# Editing a minibinder against a CSD domain-containing protein

The target is a CSD domain-containing protein from Bilateria.

Target sequence: MAADQLQAGPSRTARASQGPTHKGVCKFFCRSKGHGFITPADGGPDIFVHISDIDGEYVPVAGDEVTYKVCAIPPKNEKLQAIEVVITHLAPGTKHETWSGHVISS

Starting binder: PSREEVIELVRRLLEEAIRKAKPKLRPRAEEMLKTLEKVERGEPVPEPTFEEKMRVGEEVEKESEEVQDIMLVVMKRLYKLVKQ

The predicted pose of the binder on its target:
């Protein structure tokens, strides 16, 4: 009977979703490429973020404060990526777009 | 929006990208449409690797602003669907 198997293991994203929340600042986000990097508040190397892992309405701009969780990047799992990225403070004096293209000044 | 609404939006955007994209991106957009169809049927689809995400981004960067805007939404929505 295989009833005691883990559910083939929670996905890497699901396990990371239950982990600690980190703080950082958007270093840059390249809209045309659909990804960017976050500078962790606690130090360490910048962490990759893909557009599919950014929650909320706005496209990040350099200087935005964010929270995120971390997840290993397949297949080697040697590097980390940010998931569940949320902008907590828009950088002052910047213009932000929504994903649909509406422009808002912060 | 519902899952069905997101799938239909992504389908329309990919069909538009196929019509408007330069020749190099068109096979990518066609492949993504096939991926969307698998997602719609509930078939397993592997998560995109870091290298795949980077390559798609570089291909999209070479497109017109209009196609870039289309693909931004596609990359966001399709890859989120694949992870669910």
């Amino acid at each position: 009977m295989a009833a005691d198997q883990l559910q083939a293991g929670p996905s890497r994203t699901a396990r990371a979703s239950q982990g600690p929340t980190h703080k950082g600042v958007c270093k840059f986000f390249c809209r045309s490429k659909g990804h960017g990097f976050i500078t962790p508040a606690d130090g360490g190397p910048d962490i990759f973020v893909h557009i599919s892992d950014i929650d909320g309405e706005y496209v990040p701009v350099a200087g935005d404060e964010v929270t995120y969780k971390v997840c290993a990047i397949p297949p080697k799992n040697e590097k980390l990526q940010a998931i569940e990225v949320v902008i907590t403070h828009l950088a002052p004096g910047t213009k932000h777009e929504t994903w649909s293209g509406h422009v808002i000044s912060s | 929006p519902s899952r069905e609404e997101v799938i239909e939006l992504v389908r329309r955007l990919l069909e538009e990208a196929i019509r408007k994209a330069k020749p190099k991106l068109r096979p990518r957009a066609e492949e993504m449409l096939k991926t969307l169809e698998k997602v719609e049927r509930g078939e397993p689809v592997p998560e995109p690797t870091f290298e795949e995400k980077m390559r798609v981004g570089e291909e999209v960067e070479k497109e017109s602003e209009e196609v870039q805007d289309i693909m931004l939404v596609v990359m966001k929505r399709l890859y989120k669907l694949v992870k669910q």

All structures and binding outcomes here are computer predictions, not measurements.

## 1. F50L, L72F and K83Q

Binder Phe50 rests on target Phe48 and Ile73, Leu72 on target Arg31, Ile51 and Trp99, and Lys83 bonds with target Ser52 and Asp53. Is binding diminished in this candidate?

Yes, it is predicted to be, so the starting design remains the running best. Leu50 and Phe72 keep the old contacts, and Phe72 adds target Val59, but neutral Gln83 only grazes its partners. The lost salt bridge to Asp53 may contribute, though no edit is tested alone.

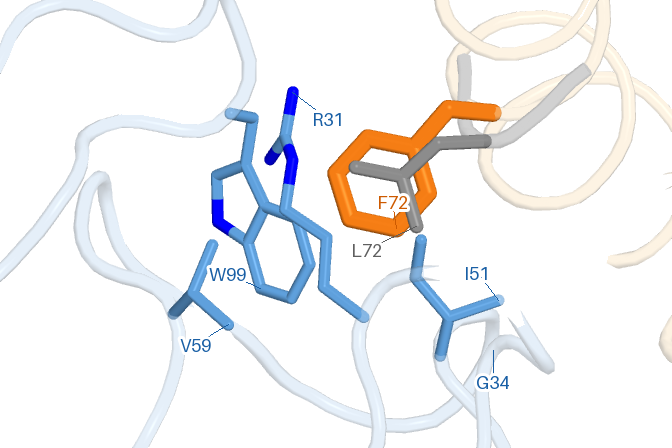
Close-up of L72F, old side chain gray and new orange, with target Arg31, Gly34, Ile51, Val59 and Trp99 in blue. Only one of the repeated predictions is pictured each time, with dashes for its possible hydrogen bonds; the description keeps to bonds found in a majority of the models.

## 2. E61Y and D69Y

Binder Glu61 and Asp69 form salt bridges with target Lys33 and Arg31, respectively. Do two tyrosines here affect binding?

They don't appear to in the prediction, and neither is kept. Tyr61 lies against target Ser32 and Lys33, while Tyr69 hydrogen-bonds to the backbone of target Ser100. These contacts may offset the lost charge pairs.

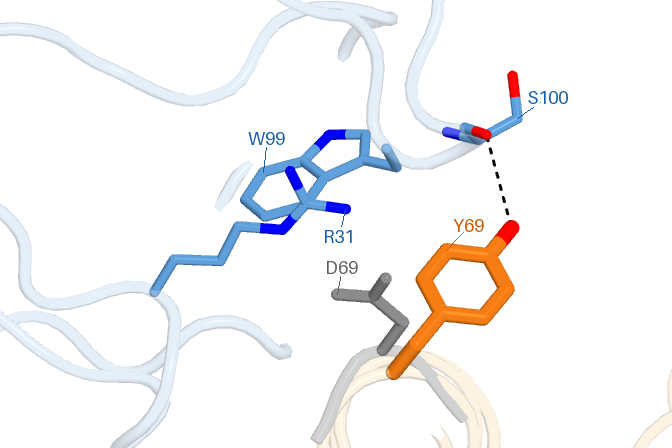
Close-up of D69Y with target Arg31, Trp99 and Ser100.

## 3. E61D, D69N and K80R

Binder Glu61, Asp69 and Lys80 pair with target Lys33, Arg31 and Asp55, respectively. Do these edits strengthen or weaken the complex?

They strengthen the modelled complex, and all three enter the running best. Asp61 hydrogen-bonds to target Ser32, Asn69 to Arg31, and binder Glu58 now touches Lys33. Arg80 keeps the Asp55 bridge and adds hydrogen bonds to the target backbone at Ser52 and Ile54. Arginine's branched tip can serve several acceptors at once, a plausible advantage, but the credit is shared.

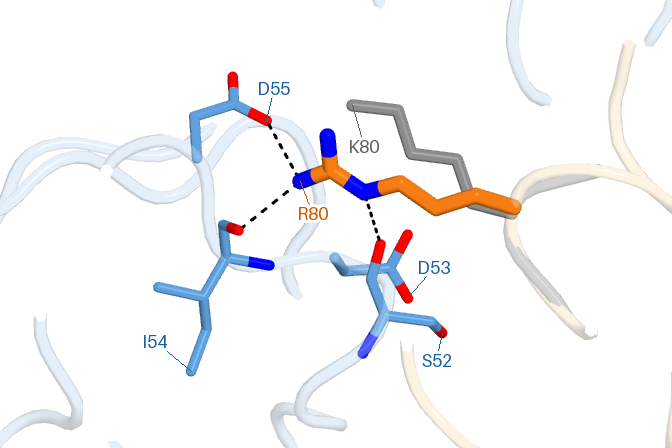
Close-up of K80R with target Ser52, Asp53, Ile54 and Asp55.

## 4. E58V, Y79L and R80L

Binder Glu58 pairs with target Lys33, Tyr79 leans on target His50, and Arg80 holds target Ser52, Ile54 and Asp55. Does binding fall with aliphatic side chains here?

Yes, predicted binding falls sharply, and the edits are dropped. Val58 and Leu80 make no lasting contact, Leu79 moves to target Ser52, and the binder shifts, losing contacts with target His35, Phe48 and Gln81. Removing two salt bridges and an aromatic contact together probably leaves too little to hold it in place.

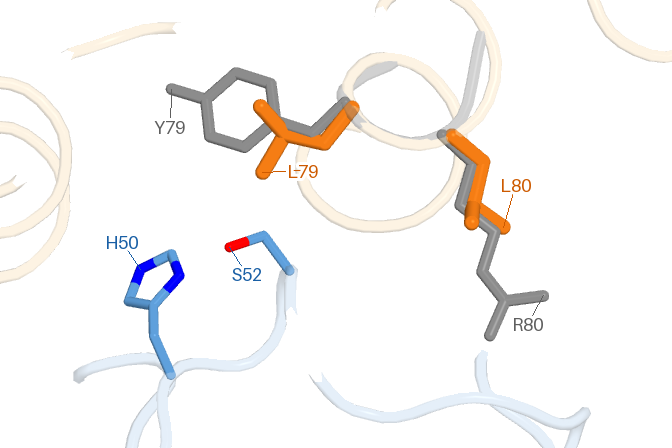
Close-up of R80L and Y79L with target His50 and Ser52, the old binder laid onto the new pose.

## 5. E31K, G57A and N69D

Binder Glu31 has no stable contact, Gly57 skims target Ser32 and Lys33, and Asn69 hydrogen-bonds to target Arg31. Do these edits change how the binder binds?

They seem to: predicted binding weakens, and they are discarded. Lys31 stays off the target, Asp69 regains its salt bridge, and Ala57 presses on Lys33. Binder Glu58 stops packing on Lys33, and binder Lys53 leaves target Phe48 and Gln81. The added methyl group may crowd a close approach.

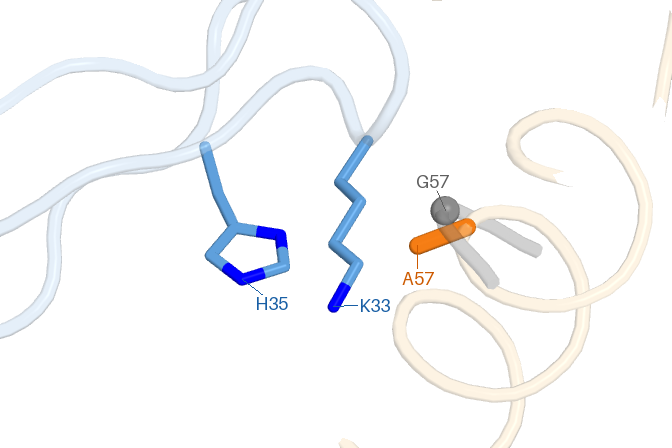
Close-up of G57A with target Lys33 and His35.

## 6. E15K, K53R and K83R

Binder Glu15 is off the interface, Lys53 touches target Phe48, His50 and Gln81, and Lys83 bonds with target Ser52 and Asp53. Is the resulting complex stronger or weaker?

Neither, by prediction, so the running best stands. Lys15 makes no steady contact, and Arg53 gives up Phe48. Arg83 keeps the Asp53 bridge and reaches target Thr13, but nears the like charge of target Arg12. Gains and costs may cancel.

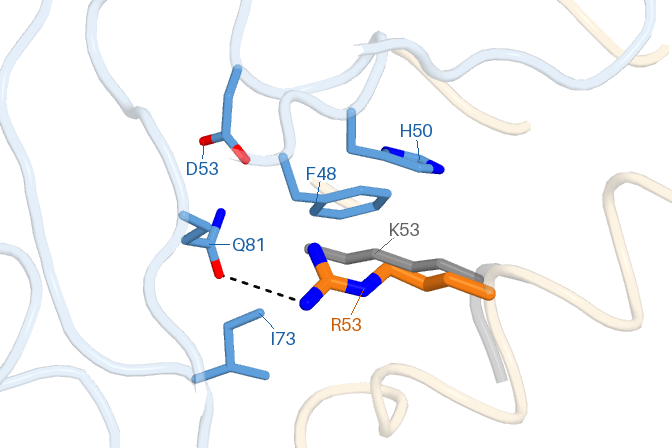
Close-up of K53R with target Phe48, His50, Asp53, Ile73 and Gln81.

## 7. E8R

Binder Glu8, in the first helix, has no regular partner on the target. Does reversing its charge diminish binding?

No, predicted binding is undiminished, but no better, and the edit is left out. Arg8 also stays clear of the target, which probably explains the indifference.

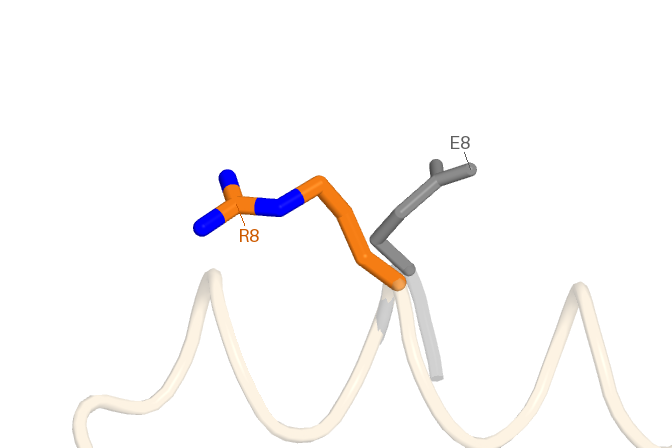
Close-up of E8R, with no target residue near enough to draw.

## 8. T49I, K53R and K83H

Binder Thr49 touches target Pro75, Lys53 meets target Phe48, His50 and Gln81, and Lys83 bonds with target Ser52 and Asp53. Do these edits affect binding?

Not appreciably in the model, and none is carried forward. Ile49 loses Pro75, His83 only brushes Asp53, and binder Arg80 loses its bond to target Ile54. Binder Arg53, however, forms its own salt bridge with target Asp53, perhaps standing in for Lys83.

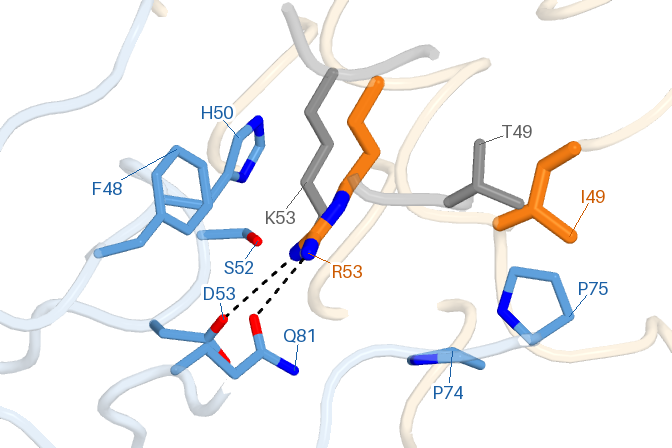
Close-up of K53R and T49I with target Phe48, His50, Ser52, Asp53, Pro74, Pro75 and Gln81.

## 9. L72Q and K83R

Binder Leu72 sits against target Arg31, Ile51 and Trp99, while Lys83 bonds with target Ser52 and Asp53. Does this pair strengthen or weaken the complex?

It strengthens the predicted complex, and both edits join the running best. Gln72 still touches Ile51 and hydrogen-bonds to Arg31, which binder Asn69 releases. Arg83 keeps the Asp53 bridge and bonds to the Ser52 backbone. Glutamine may suit a partly polar site, though neither edit is isolated.

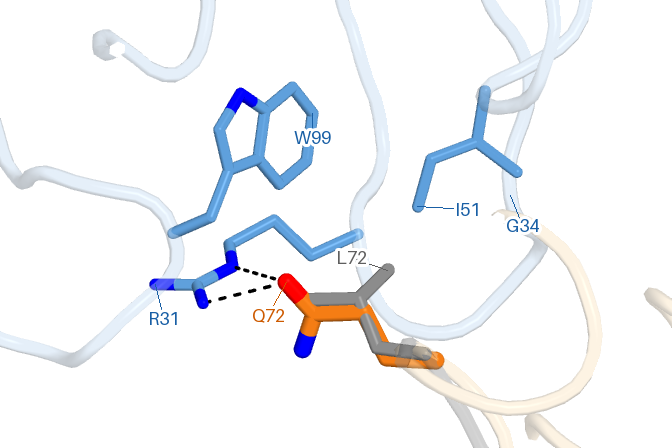
Close-up of L72Q with target Arg31, Gly34, Ile51 and Trp99.

## 10. T49W, E58Y and M75T

Binder Thr49 touches target Pro75, Glu58 pairs with target Lys33, and Met75 covers target Gly34. Is binding diminished in this candidate?

No, it is predicted to stay about level, and the edits are not kept. Trp49 spreads across target Arg12, Cys71, Pro74 and Gln81. Tyr58 touches Lys33 without a salt bridge, Thr75 makes only glancing contacts, and binder Lys76 leaves target Trp99. The new packing may merely repay these losses.

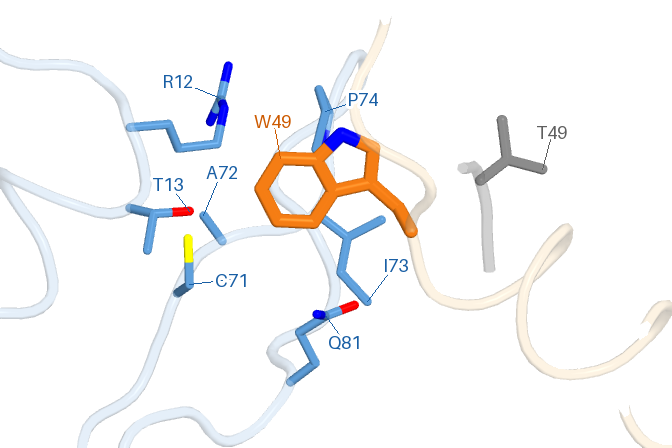
Close-up of T49W with target Arg12, Thr13, Cys71, Ala72, Ile73, Pro74 and Gln81.

## 11. E15K and P27K

Binder Glu15 and Pro27, in the first two helices, have no steady target contacts. Do lysines here affect binding?

Apparently not: the prediction hardly moves, and the running best stays. Binder Glu47 picks up target Pro74, but neither lysine engages the target, so their charges probably matter little.

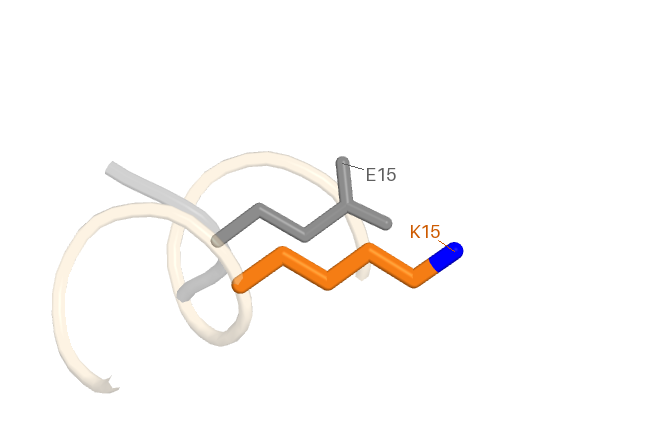
Close-up of E15K, with no target residue near enough to draw.

## 12. G57A and R83H

Binder Gly57 skims target Ser32 and Lys33, and Arg83 bonds with target Asp53 and the Ser52 backbone. Do these edits strengthen or weaken the complex?

They weaken it greatly in the model and are dropped. Ala57 again presses on Lys33, while the shorter, mostly neutral His83 loses both partners. Histidine was tolerated in candidate 8, where binder Arg53 bridged to Asp53. Here the lost bridge and crowding at position 57 may compound each other.

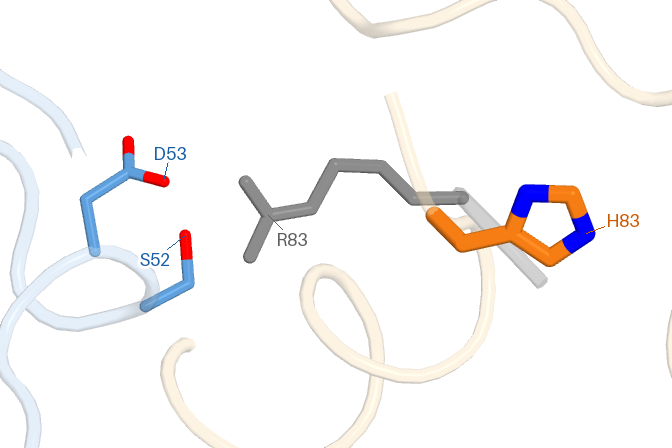
Close-up of R83H with target Ser52 and Asp53.

## 13. E8R

Binder Glu8 still lies off the interface. Does this edit diminish binding in the current running best?

No, computed binding is essentially unchanged, and the edit is again set aside. Arg8 finds no partner, and a new touch between binder Glu47 and target Pro74 brings no evident benefit.

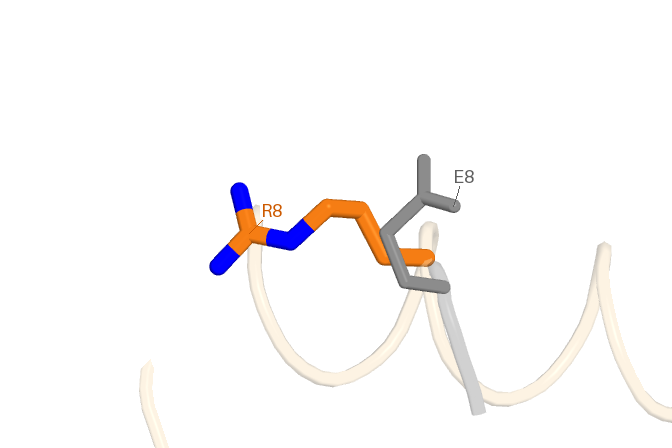
Close-up of E8R, with the target too distant to draw.

## 14. M75F and K76E

Binder Met75 covers target Gly34. Lys76 lies against target Ile51 and Trp99 and hydrogen-bonds to the backbone at Ile51 and Ile54. Does changing both affect binding?

It seems to: predicted binding is far weaker, and neither edit is kept. The model cannot place the binder reliably, so new contacts are unknown. Glutamate cannot donate lysine's hydrogen bonds, and a rigid phenyl ring may fit poorly beside Gly34.

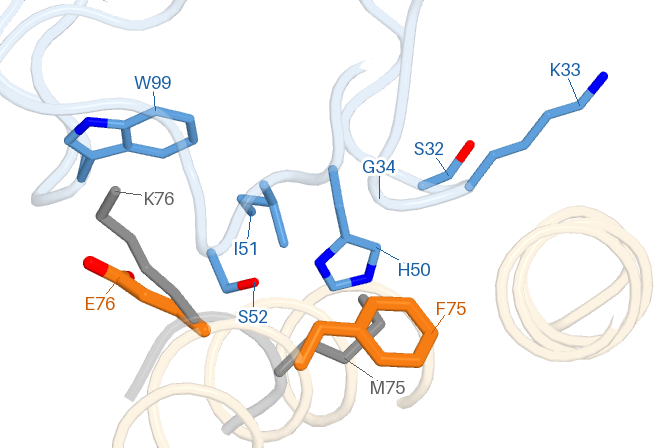
Close-up of M75F and K76E with target Ser32, Lys33, Gly34, His50, Ile51, Ser52 and Trp99.

## 15. L78F

Binder Leu78, in the fourth helix, makes no consistent target contact. Does phenylalanine here strengthen or weaken the complex?

It strengthens the computed complex and enters the running best. Phe78 makes no steady contact either. The backbone of binder Gln84 gains a hydrogen bond to target Thr13, while binder Lys53 loses one to target Gln81. Altered packing within the binder is possible, but the contacts don't explain the gain.

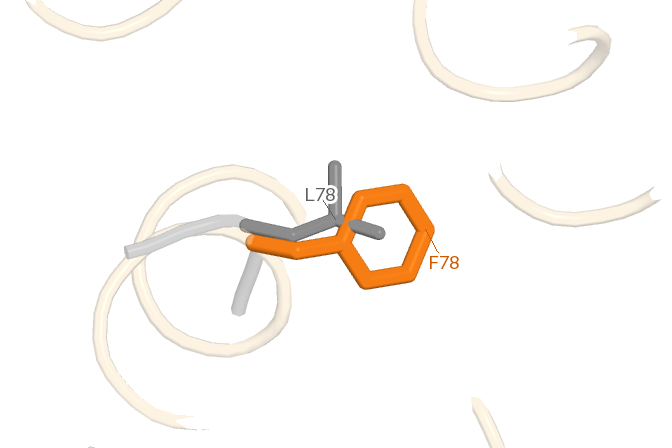
Close-up of L78F, with no target residue near enough to draw.

## 16. K76E

Binder Lys76 touches target Ile51 and Trp99 and bonds to the backbone at Ile51 and Ile54. Is binding diminished by this edit alone?

Yes, predicted binding is diminished, and lysine stays. Glu76 retains only its packing on Ile51, and added contacts from binder Thr49 and Arg80 do not compensate. The target's backbone carbonyls likely favor a positive hydrogen-bond donor over an acid.

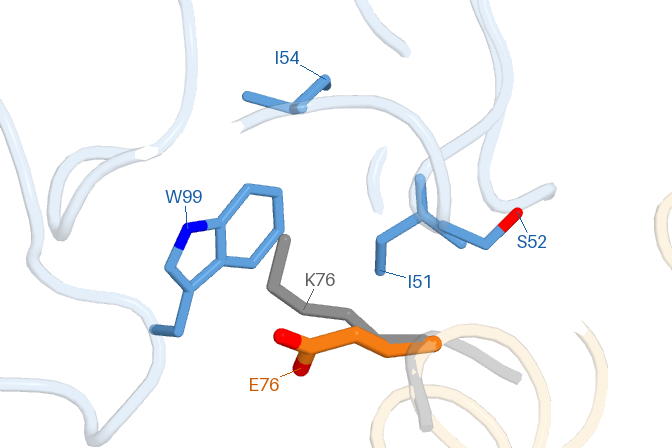
Close-up of K76E with target Ile51, Ser52, Ile54 and Trp99.

## 17. Q72W

Binder Gln72 hydrogen-bonds to target Arg31. Does tryptophan in its place affect binding?

It seems to: modelled binding weakens, so glutamine stays. Trp72 contacts target Arg31, Ile51, Val59 and Trp99, and binder Asn69 resumes bonding to Arg31. Phe72 had the same partners in another weaker candidate, suggesting that aromatic bulk suits this site poorly despite touching more of it.

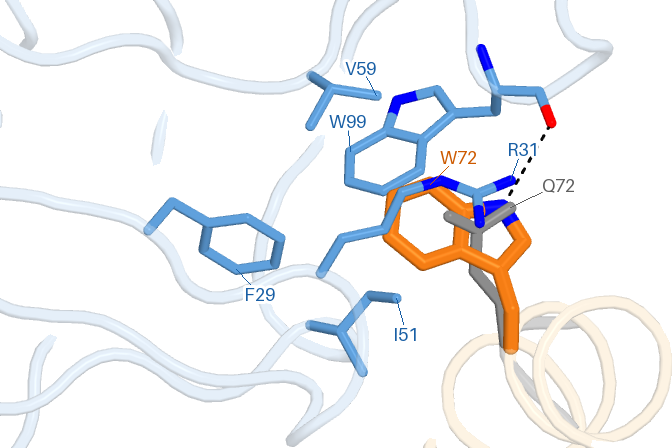
Close-up of Q72W with target Phe29, Arg31, Ile51, Val59 and Trp99.

## 18. E47Q, M75L and K76N

Binder Glu47 pairs with target Arg12, Met75 lies on target Lys33 and Gly34, and Lys76 engages target Ile51, Ile54 and Trp99. Do these edits strengthen or weaken the complex?

They weaken the predicted complex severely and are discarded. Gln47 loses Arg12, Leu75 moves to Ile51, and binder Glu58 lets go of Lys33. Asn76 preserves both backbone hydrogen bonds, so those alone are not enough. The lost salt bridges, methionine packing and lysine charge could each contribute.

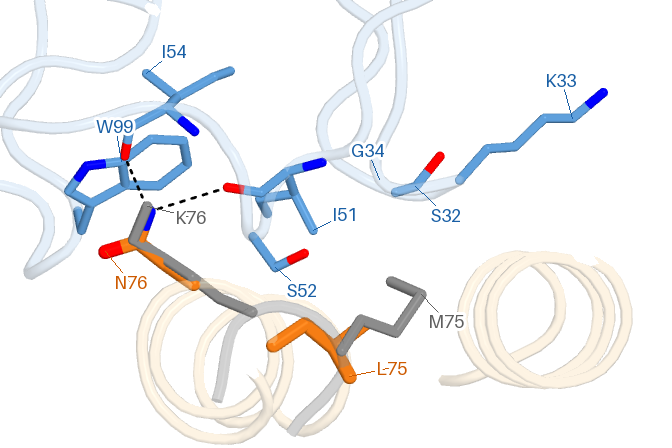
Close-up of K76N and M75L with target Ser32, Lys33, Gly34, Ile51, Ser52, Ile54 and Trp99.

## What does this target want from a binder?

The best design overall is candidate 15, carrying E61D, D69N, L72Q, L78F, K80R and K83R. It is predicted to bind far better than the starting design, with a confidently modelled interface.

Final binder: PSREEVIELVRRLLEEAIRKAKPKLRPRAEEMLKTLEKVERGEPVPEPTFEEKMRVGEEVDKESEEVQNIMQVVMKRFYRLVRQ

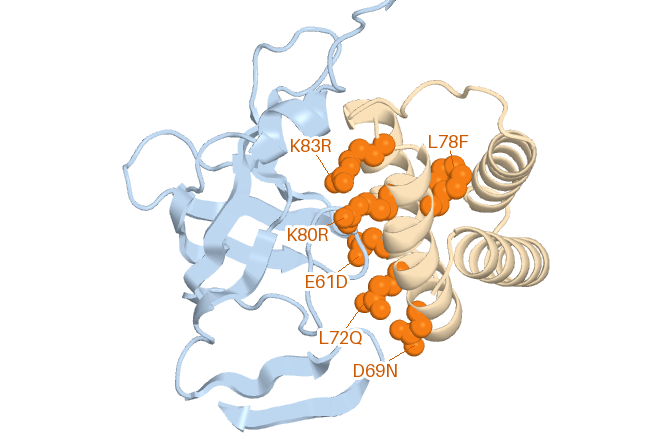
The final complex, target pale blue and binder pale orange, with side chains that differ from the start as orange spheres.

The predictions favor positive hydrogen-bond donors along the target's Ile51 to Asp55 loop. Binder Lys76 meets its backbone, Arg80 pairs with Asp55, and Arg83 pairs with Asp53. Around target Arg31, Ser32 and Lys33, they favor acidic or polar partners: binder Glu58, Asp61 and Gln72. Binder Glu47 adds a salt bridge to target Arg12.

The favored design also retains its packing, with binder Phe50 and Met54 on target Phe48, Lys53 and Tyr79 on target His50, and Met75 over target Gly34. Phe78 is predicted to help without touching the target.

The predictions argue against an acid at binder position 76 and tryptophan at 72. Less certainly, since these edits came in groups, they disfavor enlarging Gly57, putting phenylalanine at 72, or removing the charges at 80 and 83 without a substitute. Adding positive charge to the binder's first two helices brings no predicted gain.